Designing a minibinder for a Campylobacter cache domain

How can a small protein cover an oily surface while also satisfying the backbone groups and charges around it? That is the problem posed by this cache domain-containing protein from Campylobacter, where the site combines helices, an exposed strand edge and a loop. All structures and binding effects described here come from prediction, not measurement.

Target sequence: MSVFLLWLFAITKRANHKKYFDFNSELMASSLENERLNALAISILLSKSIKNCYVTQNHEICMNAAKEFIGIIGHIPKYKDVNIHMHNADVISLARSWDDTKFGDNLSGFRYMLNDIKNNMQSLSGIEVGRCGMFIRGISPIFFENKFMGSLEVMLNFSALDDVAKKSLYIKPKYIKCKFTAKFTEI

Starting binder, 67 residues: LSKHPKKVRVKYKNPKGEVLIELEIPNQLPLSDPEDLAFFEKAFDNLRKFLDRALGIKGTNEITDVK

The binder meets the site mainly through its second strand, the following loop and its helix. Each mutant is made from, and compared with, the best design so far, called the template.

1. Q: If threonine in place of the binder's Ala54 and tyrosine in place of Phe44 were the only differences from the template, would predicted binding remain the same? A: No, it would fall sharply. In the template's helix, Phe44 rests on target Val129 and Met134, and Ala54 on target Ala165. The mutant has no reliable pose. A hydroxyl in an oily patch or a branched side chain in a tight space could be responsible. The template stays.

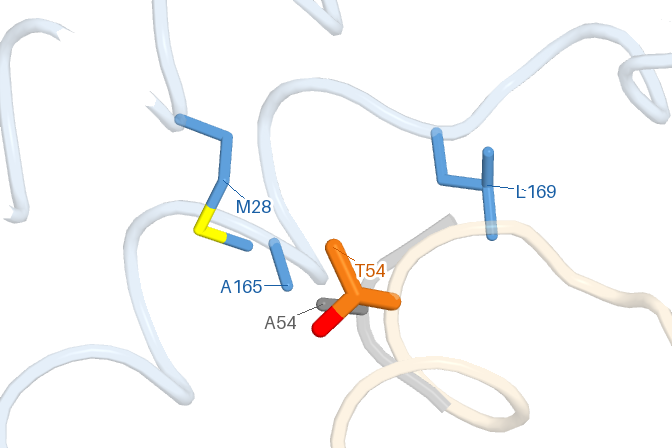
Threonine in place of binder Ala54, near target Met28, Ala165 and Leu169, with the old side chain gray, the new one orange and target residues blue. Only one of the repeated predictions is pictured each time, with dashes for its possible hydrogen bonds; the description keeps to bonds found in a majority of the models.

2. Q: Is predicted binding worse or better with leucine in place of the binder's Lys6? A: Much worse. This loop lysine lies against target Tyr112, and with leucine no dependable complex emerges. Lysine may suit an exposed ring because its long chain can cover it while the charged tip stays in water. Lys6 is kept.

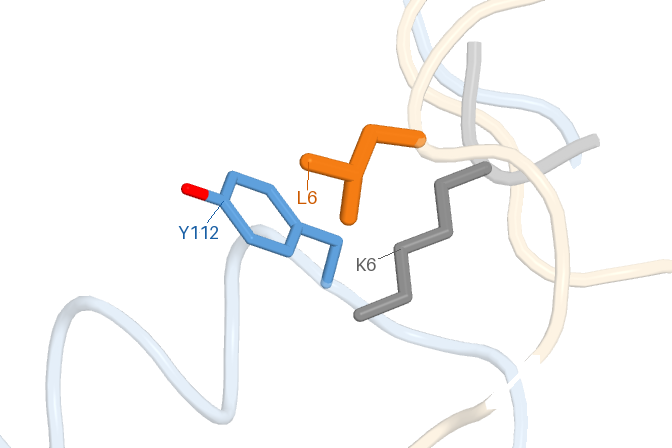
Leucine in place of binder Lys6, beside target Tyr112.

3. Q: What is the predicted binding outcome of lysine in place of the binder's Glu18? A: An improvement. The loop glutamate forms a salt bridge with the target's Lys18, whereas the new lysine pairs with target Asp22. Binder Leu51 also gains contact with target Met28. The reversed charge may let the binder sit better against this helix. This mutant becomes the template.

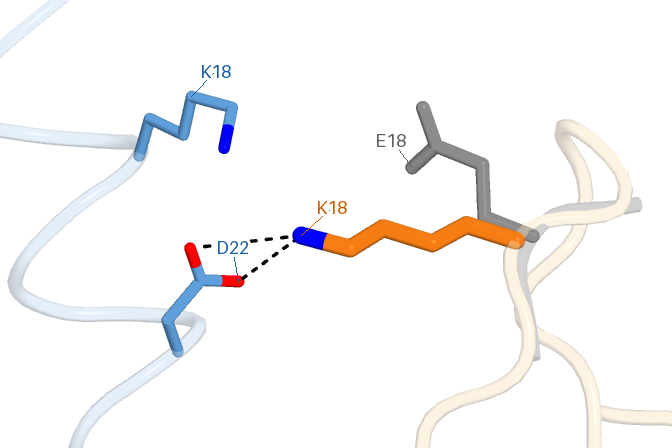
Lysine in place of binder Glu18, near target Lys18 and Asp22, with the old binder laid onto the new pose.

4. Q: With serine in place of the binder's Ala43, would you expect a stronger or weaker binder? A: Weaker. The helix alanine fits against target Gly133 and Met134, which serine only grazes, along with Val129 and Ile176. Binder Gln28 gains a hydrogen bond to target Glu128, but a hydroxyl probably suits this nonpolar spot less than a methyl does. Ala43 stays.

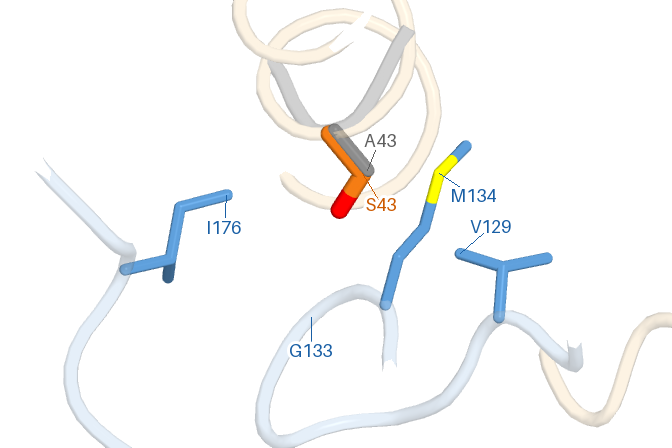
Serine in place of binder Ala43, near target Val129, Gly133, Met134 and Ile176.

5. Q: Does the mutant with aspartate in place of the binder's Asn46 show enhanced predicted affinity? A: Yes, enhanced. The helix asparagine has no persistent partner, while aspartate touches target Phe184. That is an unlikely reward for a carboxylate, so attraction to nearby target lysines may contribute, although no salt bridge appears. Asp46 joins the template.

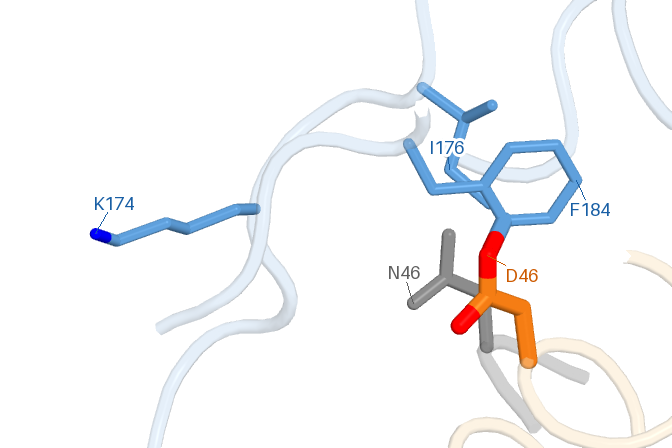
Aspartate in place of binder Asn46, near target Lys174, Ile176 and Phe184.

6. Q: With valine in place of the binder's Phe40 and lysine in place of Arg53, would computed binding remain the same? A: No, it would drop steeply. Both sit in the helix, where Phe40 brushes target Val129 and Arg53 now leans on target Ile187. The mutant cannot be placed with confidence. Valine removes bulk and favors helices poorly, which might unsettle the binder itself, but this pair cannot assign blame. Neither mutation is kept.

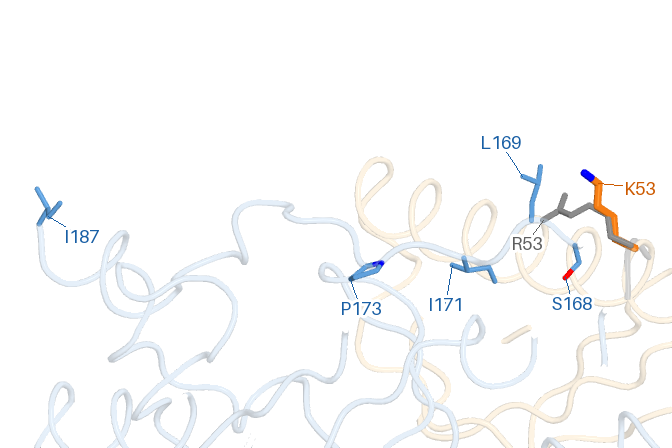
Lysine in place of binder Arg53, near target Ser168, Leu169 and Ile187.

7. Q: Is modelled binding worse or better with tyrosine in place of the binder's Leu23 and leucine in place of Ala54? A: Far worse. Strand residue Leu23 contacts target Ile127, while Ala54 meets target Ala165 and hydrogen-bonds through its backbone to target Ser168. The mutant yields no trustworthy pose. As in mutant 1, a larger residue at 54 may crowd the target helix, though both times another mutation accompanies it. The template stands.

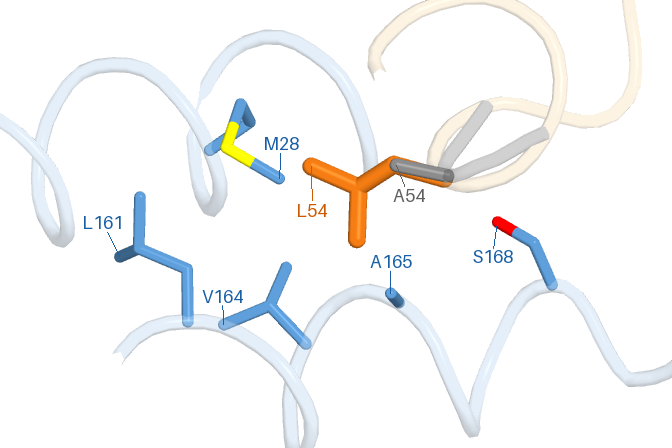
Leucine in place of binder Ala54, near target Leu161, Ala165 and Ser168, with the mutant laid onto the earlier design's pose.

8. Q: What is the predicted outcome of glutamate in place of the binder's Lys42? A: No meaningful shift. Neither side chain holds a lasting contact with the target, which probably explains why this helix position tolerates a charge reversal. Lys42 remains.

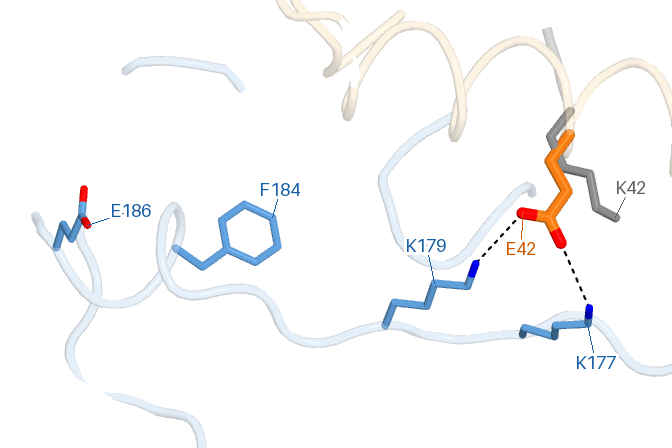
Glutamate in place of binder Lys42, with target Lys177, Lys179, Phe184 and Glu186.

9. Q: With serine in place of the binder's Gln28, would you expect a stronger or weaker binder? A: Much weaker. This loop glutamine nestles among target Phe110, Arg111, Glu128, Val129 and Gly130. Serine keeps the backbone pairing with Val129 and adds a hydrogen bond to that residue's backbone, but packs only against Phe110. Binder Phe40 settles onto target Val129, yet the lost reach seems to outweigh these gains. Gln28 stays.

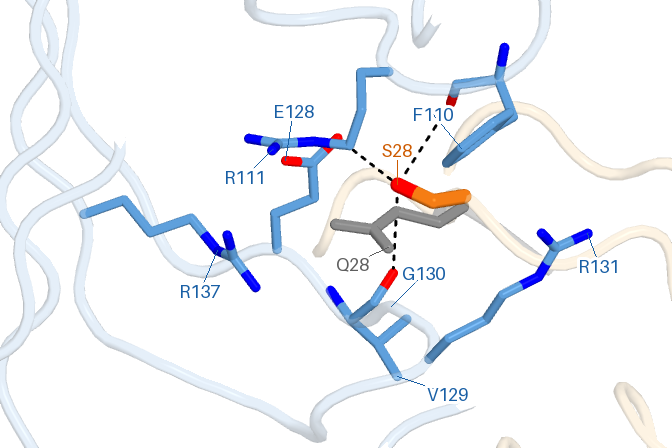
Serine in place of binder Gln28, near target Phe110, Arg111, Glu128, Val129 and Gly130.

10. Q: Does serine in place of the binder's Asp46 enhance predicted affinity? A: No, it is greatly diminished. Serine trades target Phe184 for Ile171, and binder Arg53 gains contact with target Leu169. These shifts hardly explain so large a loss. Since aspartate outperforms both neutral residues tried here, its charge may be what counts. Asp46 is retained.

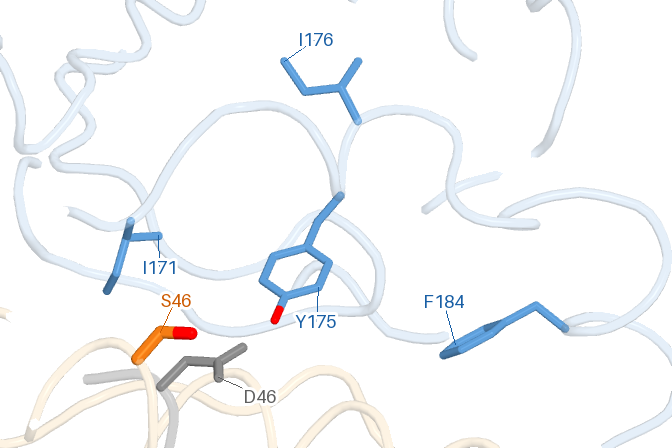
Serine in place of binder Asp46, near target Ile171, Ile176 and Phe184.

11. Q: If isoleucine in place of the binder's Gln28 were the only difference, would predicted binding remain the same? A: No, it would decrease greatly. Glutamine's fit between target Phe110 and Gly130 gives way to an uncertain pose. Taken with serine, this suggests that the niche needs a long, unbranched side chain with a polar end. The template is unchanged.

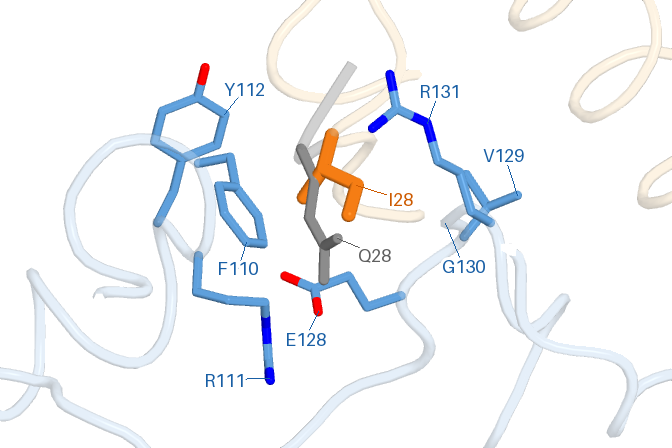
Isoleucine in place of binder Gln28, near target Phe110, Arg111, Glu128 and Val129.

12. Q: Is computed binding worse or better with glutamate in place of the binder's Leu29? A: Far worse. The loop leucine covers target Gly130 and Arg131. Glutamate forms no salt bridge with that arginine and merely skims target Tyr112 as the binder shifts. Binder Gln28 finds new contacts, but binder Lys6 leaves Tyr112, and binder Ile25 leaves target Glu128 and Val129. Nonpolar packing here apparently holds the pose, and Leu29 stays.

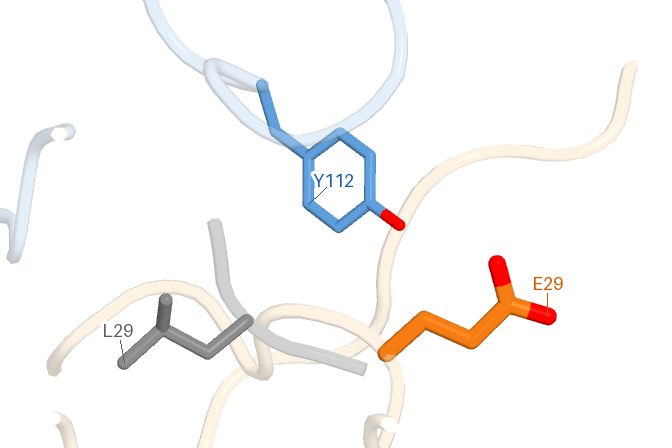
Glutamate in place of binder Leu29, near target Tyr112, with the old binder laid onto the new pose.

13. Q: What is the predicted outcome of tyrosine in place of the binder's Pro26 together with lysine in place of Arg53? A: A large improvement. Strand residue Tyr26 keeps proline's packing on target Met113 and Glu128 and its backbone bond to Val129, and adds a backbone bond to Ile127. Lys53 gives up target Ile187 and only grazes Leu169, while binder Leu23 gains target Leu32. Proline lacks a backbone NH, so extended strand pairing is a plausible cause, though neither mutation is tested alone. Both enter the template.

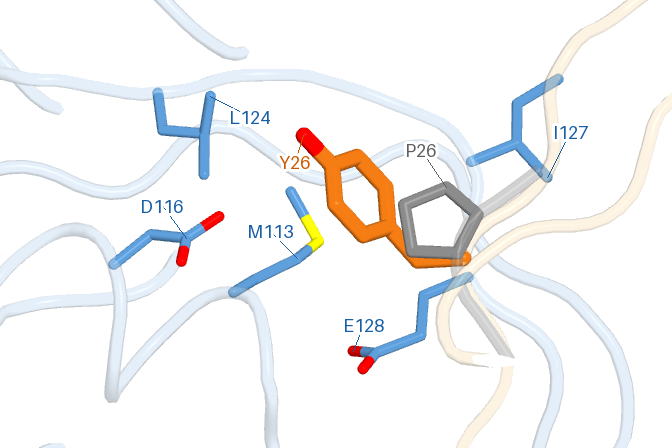
Tyrosine in place of binder Pro26, near target Met113, Ile127 and Glu128.

14. Q: With tyrosine in place of the binder's Ile21 and phenylalanine in place of Leu23, would you expect a stronger or weaker binder? A: Neither; it is comparable. On the strand, Tyr21 keeps target Met28, adds Ala29 and hydrogen-bonds to Ser25, while Phe23 keeps target Leu32 but loses Ile127. Binder Gln28 bonds to target Glu128. Binder Leu55 leaves target Asn24, and binder Lys18 loses both its salt bridge and its like-charged neighbor. Gains and losses seem to cancel, and the template stays.

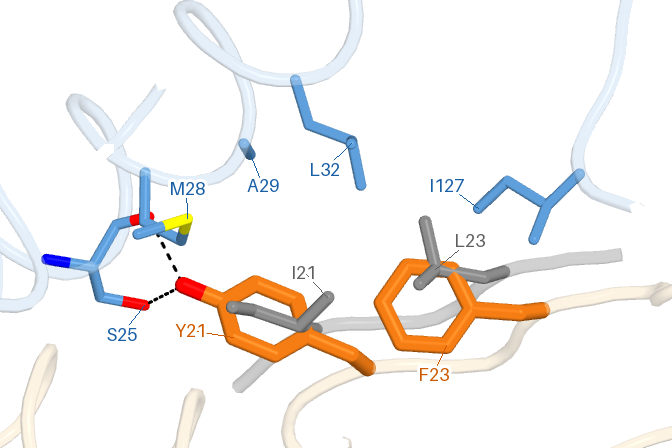
Tyrosine in place of binder Ile21 and phenylalanine in place of Leu23, near target Ser25, Met28, Ala29, Leu32 and Ile127.

15. Q: Do methionine in place of the binder's Phe39 and tyrosine in place of Leu47 enhance predicted affinity? A: No, it is comparable. Both helix positions keep their target partners, Arg131 for Met39, and Met134 and Phe158 for Tyr47. Binder His4 and Leu51 gain target Tyr112 and Met28 respectively, while binder Leu23 loses its packing. Similar coverage may explain the similar result. Neither mutation is adopted.

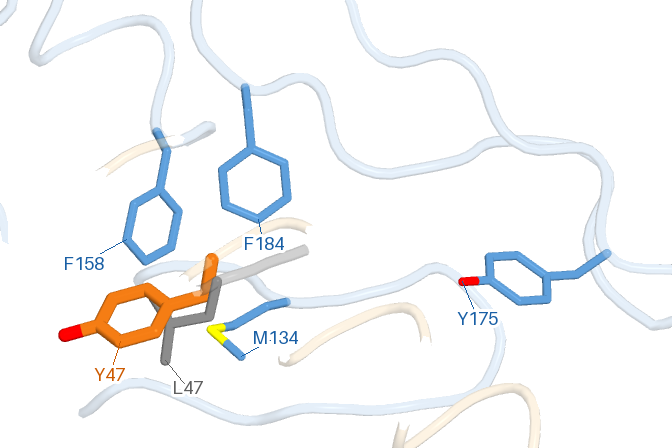
Tyrosine in place of binder Leu47, near target Met134 and Phe158.

16. Q: If isoleucine in place of the binder's Leu23 were the only difference, would predicted binding remain the same? A: Yes, about the same. Leucine packs against target Leu32 and Ile127, which isoleucine touches only lightly. Close packing at this strand position therefore seems dispensable. Leu23 stays.

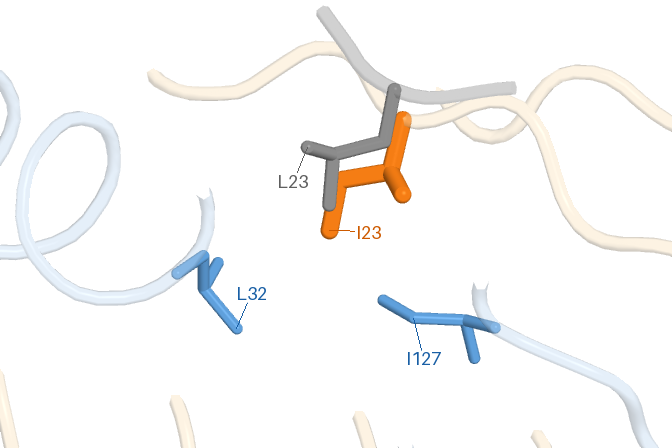
Isoleucine in place of binder Leu23, near target Leu32 and Ile127.

The best design is mutant 13, which carries Lys18, Tyr26, Asp46 and Lys53. It has a confidently modelled interface and is predicted to bind far better than the starting binder.

Final sequence: LSKHPKKVRVKYKNPKGKVLIELEIYNQLPLSDPEDLAFFEKAFDDLRKFLDKALGIKGTNEITDVK

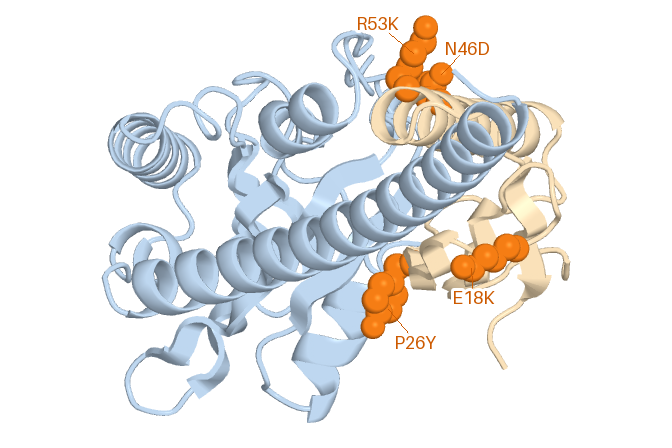
The final complex, with the target pale blue, the binder pale orange and side chains that differ from the start as orange spheres.

The predictions favor a binder that pairs its backbone with target Ile127 and Val129, with tyrosine at binder position 26, glutamine at 28 and leucine at 29. Binder Ile25, Phe44, Leu47 and Phe50 cover the oily surface formed by target Met28, Val129, Met134, Phe158 and Leu161. Alanine suits position 43 and probably 54. Around the edges, the models prefer lysine at 6 against target Tyr112, lysine at 18 near target Asp22, and aspartate at 46, although that aspartate has no steady contact in the final model.

Binder positions 21, 23, 39, 42 and 47 tolerate some substitutions without predicted gain. The predictions argue against shortening or branching residue 28, putting an acid at 29, a hydroxyl at 43, leucine at 6 or serine at 46. Less certainly, they also discourage enlarging residue 54.